# Side-chain replacements in a minibinder against the anti-sigma F factor antagonist

The starting design is an 84-residue minibinder that lays its first strand, its first helix and a loop against the anti-sigma F factor antagonist of Bacilli. All structures and effects on binding described here are computed, not measured.

Target sequence: MHFQLEMVTRETVVIRLFGELDHHAVEQIRAKISAAIFQGTVTTIIWNLEGLSFMDSSGVGLVLGRMRELEAVAGRTILLNPSPTMRKVFQFSGLGPWMMDATEEQAIDRVRGIVNG

Starting binder sequence: NLTGVIIRFRGSILVSKTVDIRAPEQMREFKEYALDLLRDRLAIRGYTFINATVEIDYDVEPSDFPDHVEVPFLVIAEIVALPN

Predicted starting complex, target first:
């Protein structure tokens, strides 16, 4: 299991998840991203889910927690390219509106074009 | 190695309070999700399962998020090797 974090603009991070998301990875990602949000270096998170096979409730909690932190700074969340299984998870969790099927480039462009809202 | 072993796979689903968890379509989707999670987890190791039963616990548990609940589940199944 692994993940990648990449700042793709000054305030936008792409988080790429691969395989299974276990407790250890959840804690590592939470610590890094919460700090970046509180320090003001991240206001938008694009979660690239194309490589993710599944996510249990701790993984969904990771996403929800960061989303709530971002809301405090008028930030944005995108759930990019979830598998059919992950779509069901996000519908149950009320995260349906944040799903997007696009390339990372298209998602980044959307963030830049919508930033005034 | 694991062929023939009975697995008891426990998990939970983090569900928005706006979801009607007792609606028949929702109940079917929860069971499908629990089975899909087990299938994905076993496939990484070269296995799948047969003869599965799924129990969804509709006496839900609180979550860390005030607008969500945890919906526990249990899958009991027999592990078999994936076909080539």
């Amino acid at each position: 299991m692994h993940f990648q974090l990449e700042m793709v603009t000054r305030e936008t991070v792409v988080i790429r998840l691969f395989g299974e998301l276990d407790h250890h990875a959840v804690e590592q990602i939470r610590a890094k991203i919460s700090a970046a949000i509180f320090q003001g270096t991240v206001t938008t998170i694009i979660w690239n889910l194309e490589g993710l096979s599944f996510m249990d409730s701790s993984g969904v909690g990771l996403v929800l927690g960061r989303m709530r932190e971002l809301e405090a700074v008028a930030g944005r969340t995108i759930l990019l390219n979830p598998s059919p299984t992950m779509r069901k998870v996000f519908q149950f969790s009320g995260l349906g509106p944040w799903m997007m099927d696009a390339t990372e480039e298209q998602a980044i462009d959307r963030v830049r074009g919508i930033v005034n809202g | 190695n694991l062929t023939g072993v009975i697995i008891r796979f426990r998990g939970s689903i983090l569900v928005s309070k706006t979801v009607d968890i007792r609606a028949p379509e929702q109940m079917r989707e929860f069971k499908e999700y629990a089975l899909d999670l087990l299938r994905d987890r076993l496939a990484i190791r070269g296995y799948t399962f047969i003869n599965a039963t799924v129990e969804i616990d509709y006496d839900v548990e609180p979550s860390d998020f005030p607008d969500h609940v945890e919906v526990p589940f249990l899958v009991i199944a027999e592990i078999v090797a994936l076909p080539n």

Target Phe92 is surrounded by binder Ile13, Val15, Val19, Gln26, Glu29, Phe30 and Tyr33, and shares a backbone hydrogen bond with binder Ser16. Further along the binder helix, Leu37 and Asp40 rest on target Phe54. Binder Leu14, Phe65 and His68 gather around target Leu64.

Each mutant is compared with the parent sequence, meaning the best design up to that point.

## 1. Phe65Leu

Binder Phe65 reaches from a loop to target Gly61, Leu64, Gly65 and Arg68. Its replacement with leucine is predicted to boost binding and is carried forward. Leu65 touches target Val60 and Gly61, while binder Asp40 gains a hydrogen bond to target Thr85 and two other hydrogen bonds disappear. The benefit may reflect this wider resettling more than leucine itself.

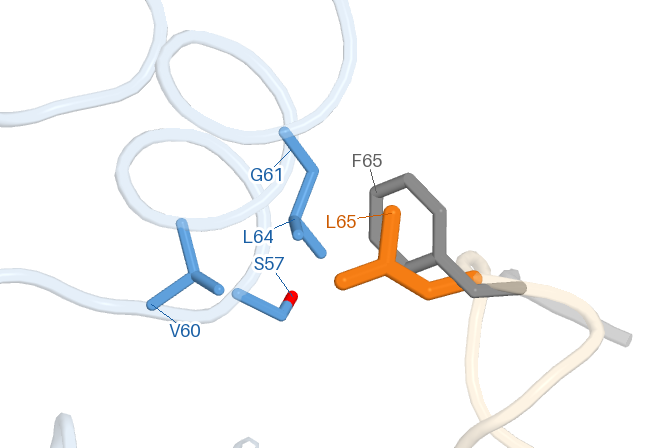
Phe65Leu near target Ser57, Val60, Gly61 and Leu64, with the old binder overlaid on the new pose (old side chain gray, new orange, target blue). These views use one predicted model apiece and draw its polar contacts as dashes; the description keeps to bonds found in a majority of the models.

## 2. Gln26Met

Gln26, in the binder's first helix, lies against target Phe92. Predicted binding is improved with methionine, which enters the parent sequence. The contact partner stays the same, so a nonpolar side chain probably suits the aromatic ring better than an amide does.

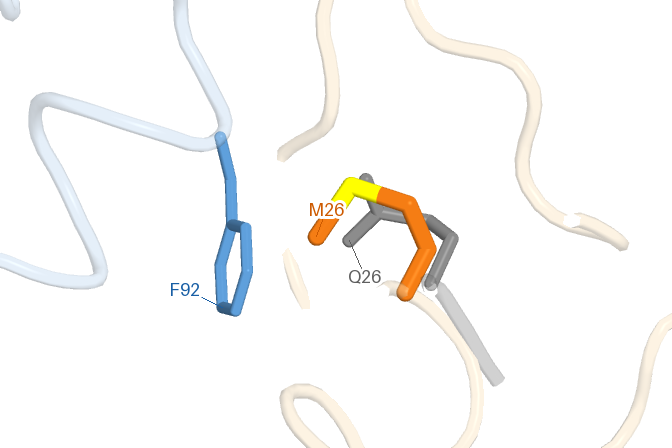
Gln26Met beside target Phe92.

## 3. Ile50Thr

Ile50, on the binder's second strand, has no lasting contact with the target. Threonine leaves predicted binding essentially unchanged and is not kept. It makes no stable contact either, which likely explains the result.

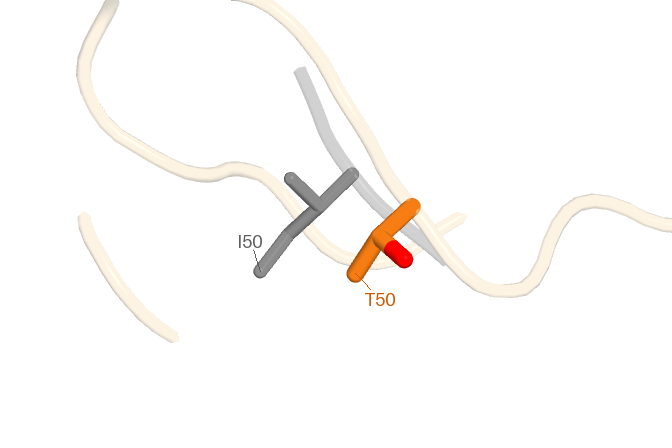
Ile50Thr, with no target residue near enough to show.

## 4. Met27Gln + Leu65Phe

Binder Met27, in the first helix, has no regular target partner, and binder Leu65 touches target Val60 and Gly61. The pair is predicted to boost binding greatly, and this mutant becomes the parent sequence.

The restored Phe65 covers target Gly61, Leu64, Gly65 and Arg68, where the glycines plausibly leave room for a flat ring. The backbones of binder Ser12 and Leu14 gain hydrogen bonds to target Ser57. Gln27 makes no stable contact but may act indirectly, since leucine was preferred at position 65 earlier. Neither replacement can be credited alone.

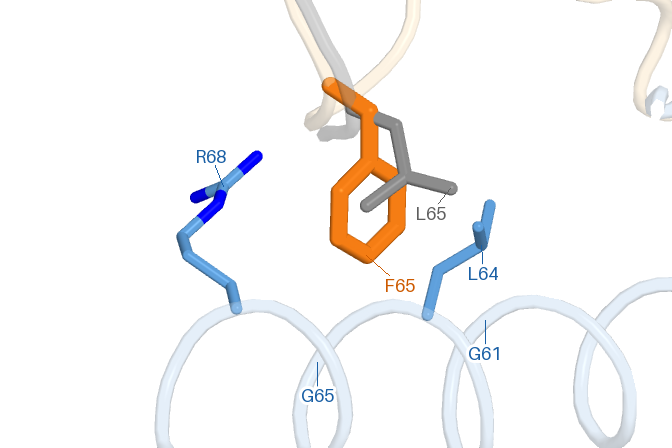
Leu65Phe against target Gly61, Leu64, Gly65 and Arg68, with the old binder overlaid on the new pose.

## 5. Leu37Asn

Leu37 of the binder helix rests on target Phe54 and Asp56. With asparagine, predicted binding is about the same, and the parent sequence stands. Asn37 still meets target Phe54 and hydrogen-bonds to the backbone of target Met55, perhaps offsetting the lost nonpolar surface. The binder's two backbone bonds to target Ser57 give way to a Ser12 side-chain bond without evident cost.

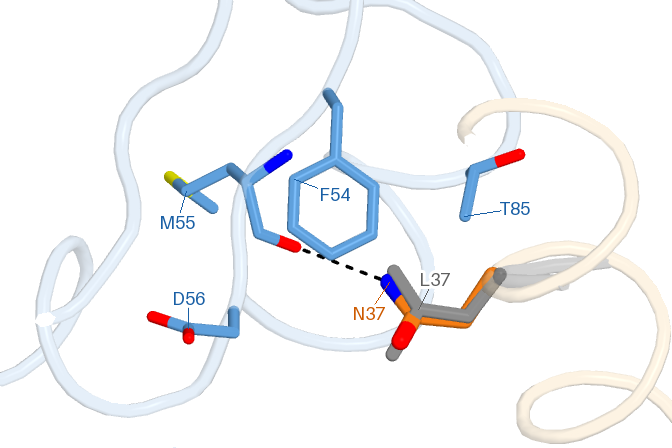
Leu37Asn among target Phe54, Met55, Asp56 and Thr85.

## 6. Asp36Leu

In the same helix, binder Asp36 touches target Thr85 and forms a salt bridge with target Lys88. Leucine has little effect on predicted binding and is not adopted. It contacts both residues, while binder Glu29 and Glu32 take up salt bridges with the lysine, which may compensate.

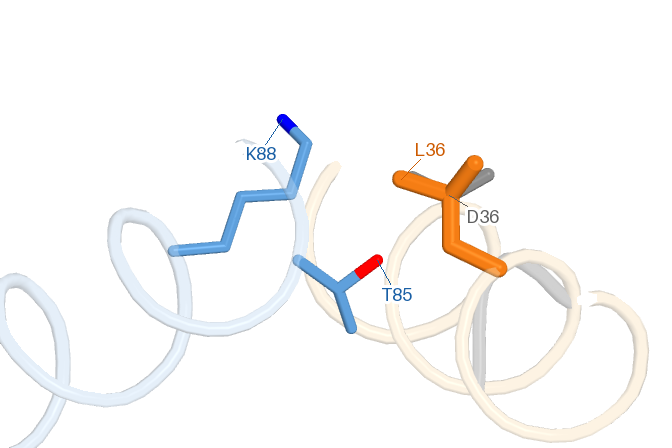
Asp36Leu next to target Thr85 and Lys88.

## 7. Ser16Pro + Tyr33Phe

Binder Ser16, on the first strand, bonds backbone to backbone with target Phe92 and touches target Ser93. Binder Tyr33 spans target Thr85, Lys88, Val89 and Phe92. Predicted binding is sharply reduced, and both replacements are dropped.

Proline, which lacks an amide hydrogen, loses the backbone bond, and Phe33 retains only target Val89 and Phe92. Either loss could be responsible.

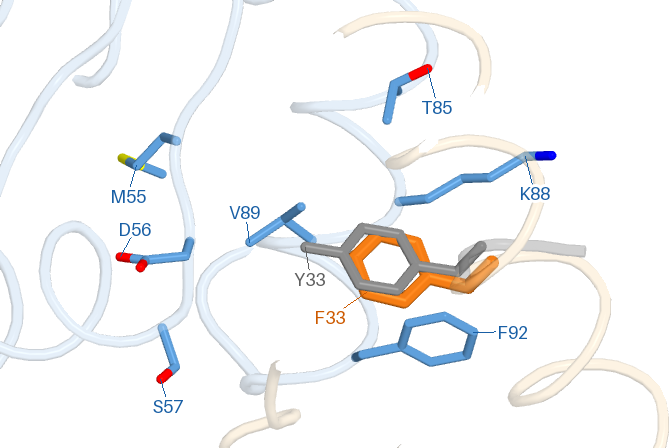
Tyr33Phe with nearby target residues, including Thr85, Lys88, Val89 and Phe92.

## 8. Glu32Tyr

Glu32 of the binder helix only grazes target Lys88. Predicted binding holds level with tyrosine, so the parent sequence is retained. The ring makes equally marginal contact, suggesting that this position lies at the rim of the interface.

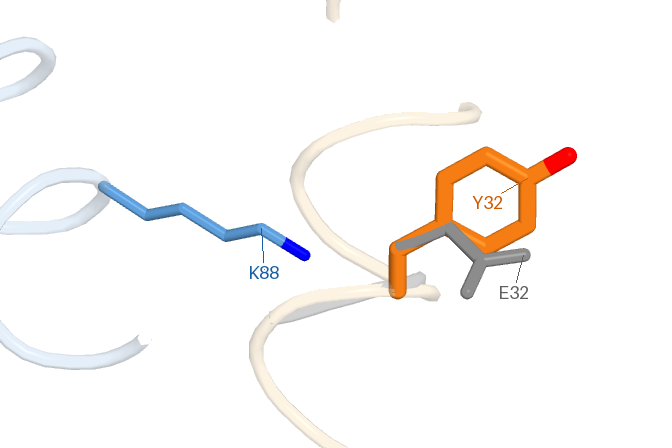
Glu32Tyr near target Lys88.

## 9. Val15Gln + Phe65Asn

Binder Val15, on the first strand, brushes target Phe92 and Ser93, while binder Phe65 covers target Gly61, Leu64, Gly65 and Arg68. The mutant is predicted to diminish binding substantially and is set aside.

Gln15 touches target Phe92 and hydrogen-bonds to its backbone. Asn65 touches target Leu64 and bonds to target Arg68 but leaves both glycines. The new polar contacts may not repay the loss of the ring, although Gln15 could share the blame.

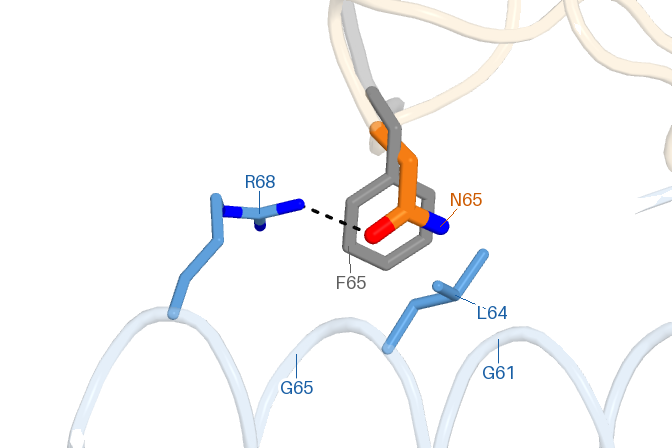
Phe65Asn facing target Gly61, Leu64, Gly65 and Arg68.

## 10. Ile44Trp

Ile44, late in the binder helix, contacts target Glu20 and Ser53. Tryptophan makes no appreciable difference to predicted binding and is not kept. It touches only target Ser53, so extra bulk seems to add little here.

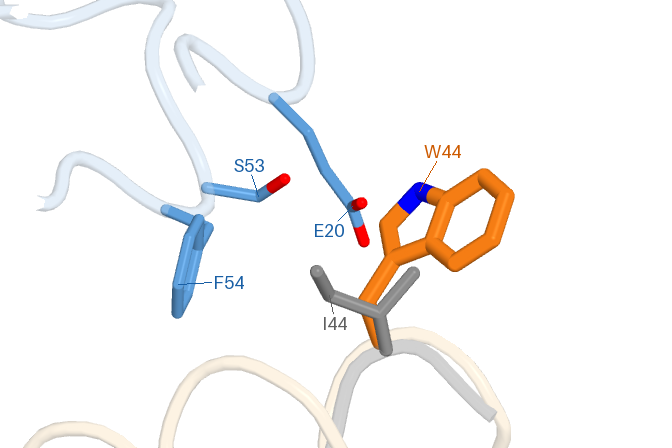
Ile44Trp near target Glu20, Ser53 and Phe54.

## 11. Glu29Met + Phe30Trp

Glu29 and Phe30 of the binder helix both press against target Phe92. Predicted binding falls steeply, and the parent sequence stays. The mutant cannot be placed reliably on the target, so its contacts offer no explanation. Crowding by the larger tryptophan is one untested possibility.

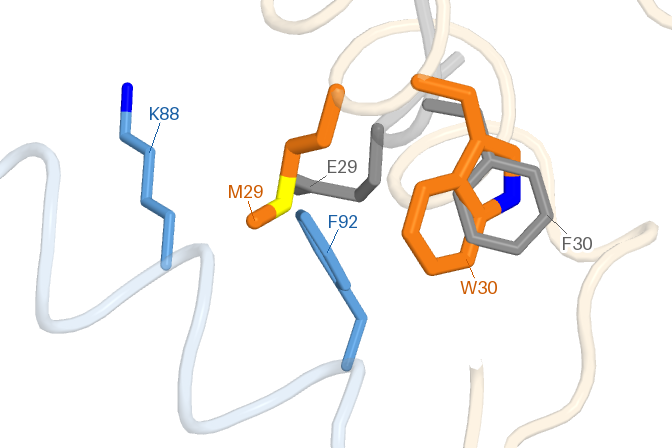
Glu29Met + Phe30Trp with target Lys88 and Phe92.

## 12. His68Phe

His68, on the binder's fourth strand, touches target Leu64 and Ser93 and hydrogen-bonds to the latter's backbone. Phenylalanine is predicted to diminish binding greatly and is rejected. It keeps both packing contacts but cannot form the hydrogen bond, making that loss the likely cause.

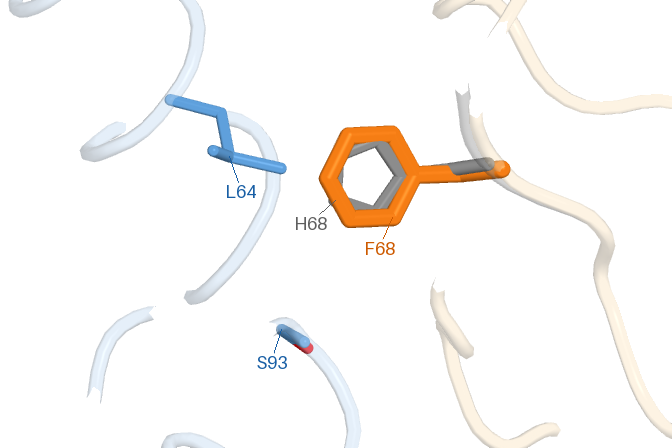
His68Phe beside target Leu64 and Ser93.

## 13. Met26Gln

This replacement returns binder Met26, which lies against target Phe92, to its starting identity. Predicted binding is much reduced, so methionine remains. Gln26 still reaches the ring, but the binder loses its backbone bonds to target Ser57 and the contact of Ser16 with target Ser93. As in mutant 2, a nonpolar neighbor appears to suit target Phe92 better.

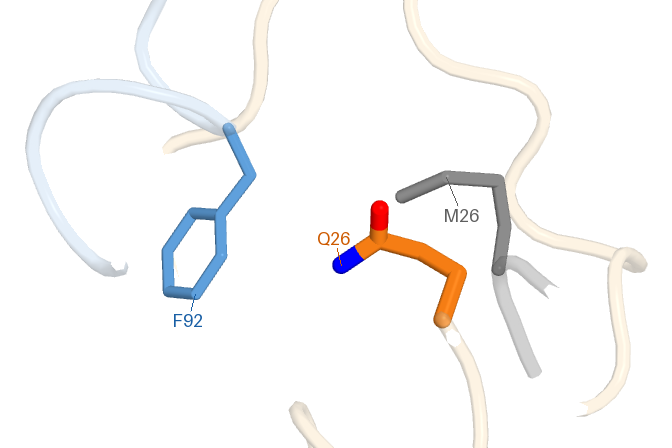
Met26Gln beside target Phe92.

## 14. Glu29Trp + Arg41Asp

Binder Glu29 touches target Phe92. Arg41, on the same binder helix, forms salt bridges with target Glu20 and Asp22 and leans on target Phe54. A large drop in predicted binding follows, and neither replacement is kept.

Trp29 contacts target Lys88, Gln91 and Phe92, whereas Asp41 has no stable partner. The acidic target loop may repel the aspartate, or the tryptophan may disturb the fit around target Phe92.

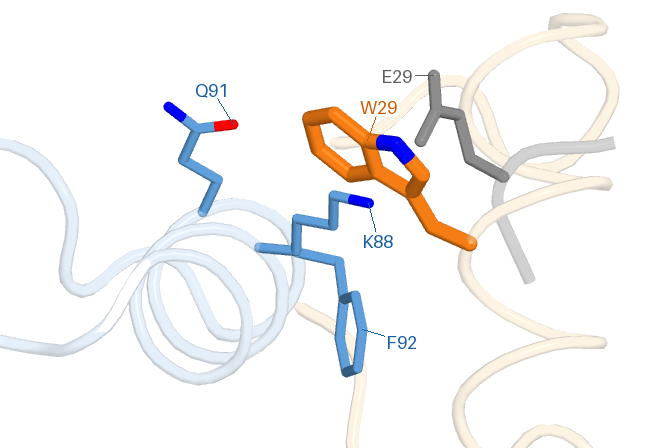
Glu29Trp among target Lys88, Gln91 and Phe92.

## 15. Arg41Met

Binder Arg41, which pairs with target Glu20 and Asp22 and touches target Phe54, is now replaced alone. Predicted binding is effectively unchanged, and the parent sequence keeps arginine. Met41 preserves only the contact with target Phe54. The salt bridges thus appear dispensable, which points to the added negative charge, the lost packing or Trp29 as the problem in mutant 14.

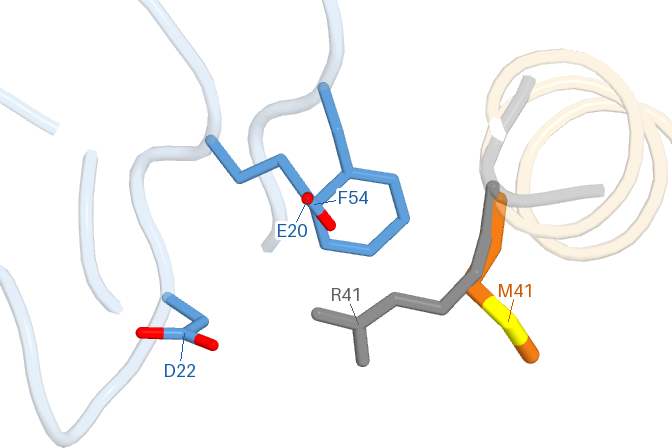
Arg41Met near target Glu20, Asp22 and Phe54.

## 16. Leu37Ile + Arg45Lys

On the binder helix, Leu37 contacts target Phe54 and Asp56, and Arg45 forms a salt bridge with target Glu20. Together the replacements are predicted to diminish binding severely, and they are discarded.

Ile37 touches target Phe54 and Thr85, Lys45 makes no lasting contact, and the binder's backbone bonds to target Ser57 are lost. Lysine's shorter reach or isoleucine's branching near the backbone could be at fault. Position 37 tolerated asparagine, but that does not settle which.

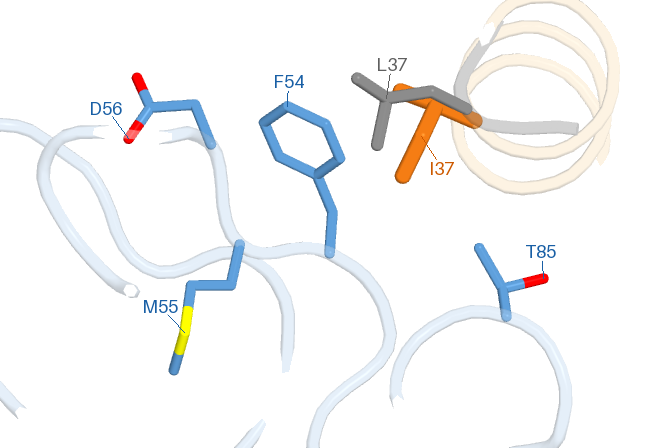
Leu37Ile among target Phe54, Met55, Asp56 and Thr85.

## The final design and what the target favors

The best design is mutant 4, whose predicted binding is far better than that of the start. It differs by Gln26Met + Met27Gln, with Phe65 restored.

Final binder sequence: NLTGVIIRFRGSILVSKTVDIRAPEMQREFKEYALDLLRDRLAIRGYTFINATVEIDYDVEPSDFPDHVEVPFLVIAEIVALPN

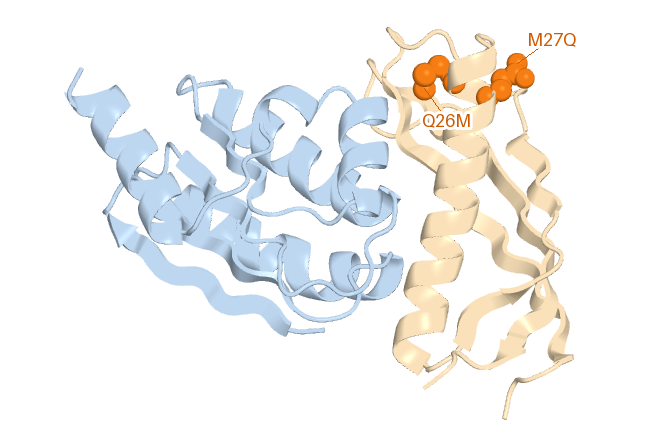
The final complex, with the target pale blue, the binder pale orange and side chains that differ from the start as orange spheres.

The predictions favor a largely nonpolar enclosure for target Phe92, formed by binder Ile13, Met26, Glu29, Phe30 and Tyr33, with a backbone hydrogen bond from Ser16. The clearest single preferences in the binder are methionine over glutamine at 26 and a hydrogen-bonding histidine over phenylalanine at 68. With Met26 and Gln27 present, a ring at binder position 65 appears to suit the target's glycine-bearing helix, although that evidence comes from paired replacements.

Binder positions 32, 36, 37, 41, 44 and 50 each accept a replacement with little predicted effect, and those accepted at 37 and 41 preserve contact with target Phe54. The predictions disfavor designs with proline in the first strand, tryptophan beside target Phe92, a small polar residue at 65, aspartate facing the acidic target loop, or Leu37Ile + Arg45Lys. Each of these cautions rests on a double mutant, so the individual replacements remain suspects only.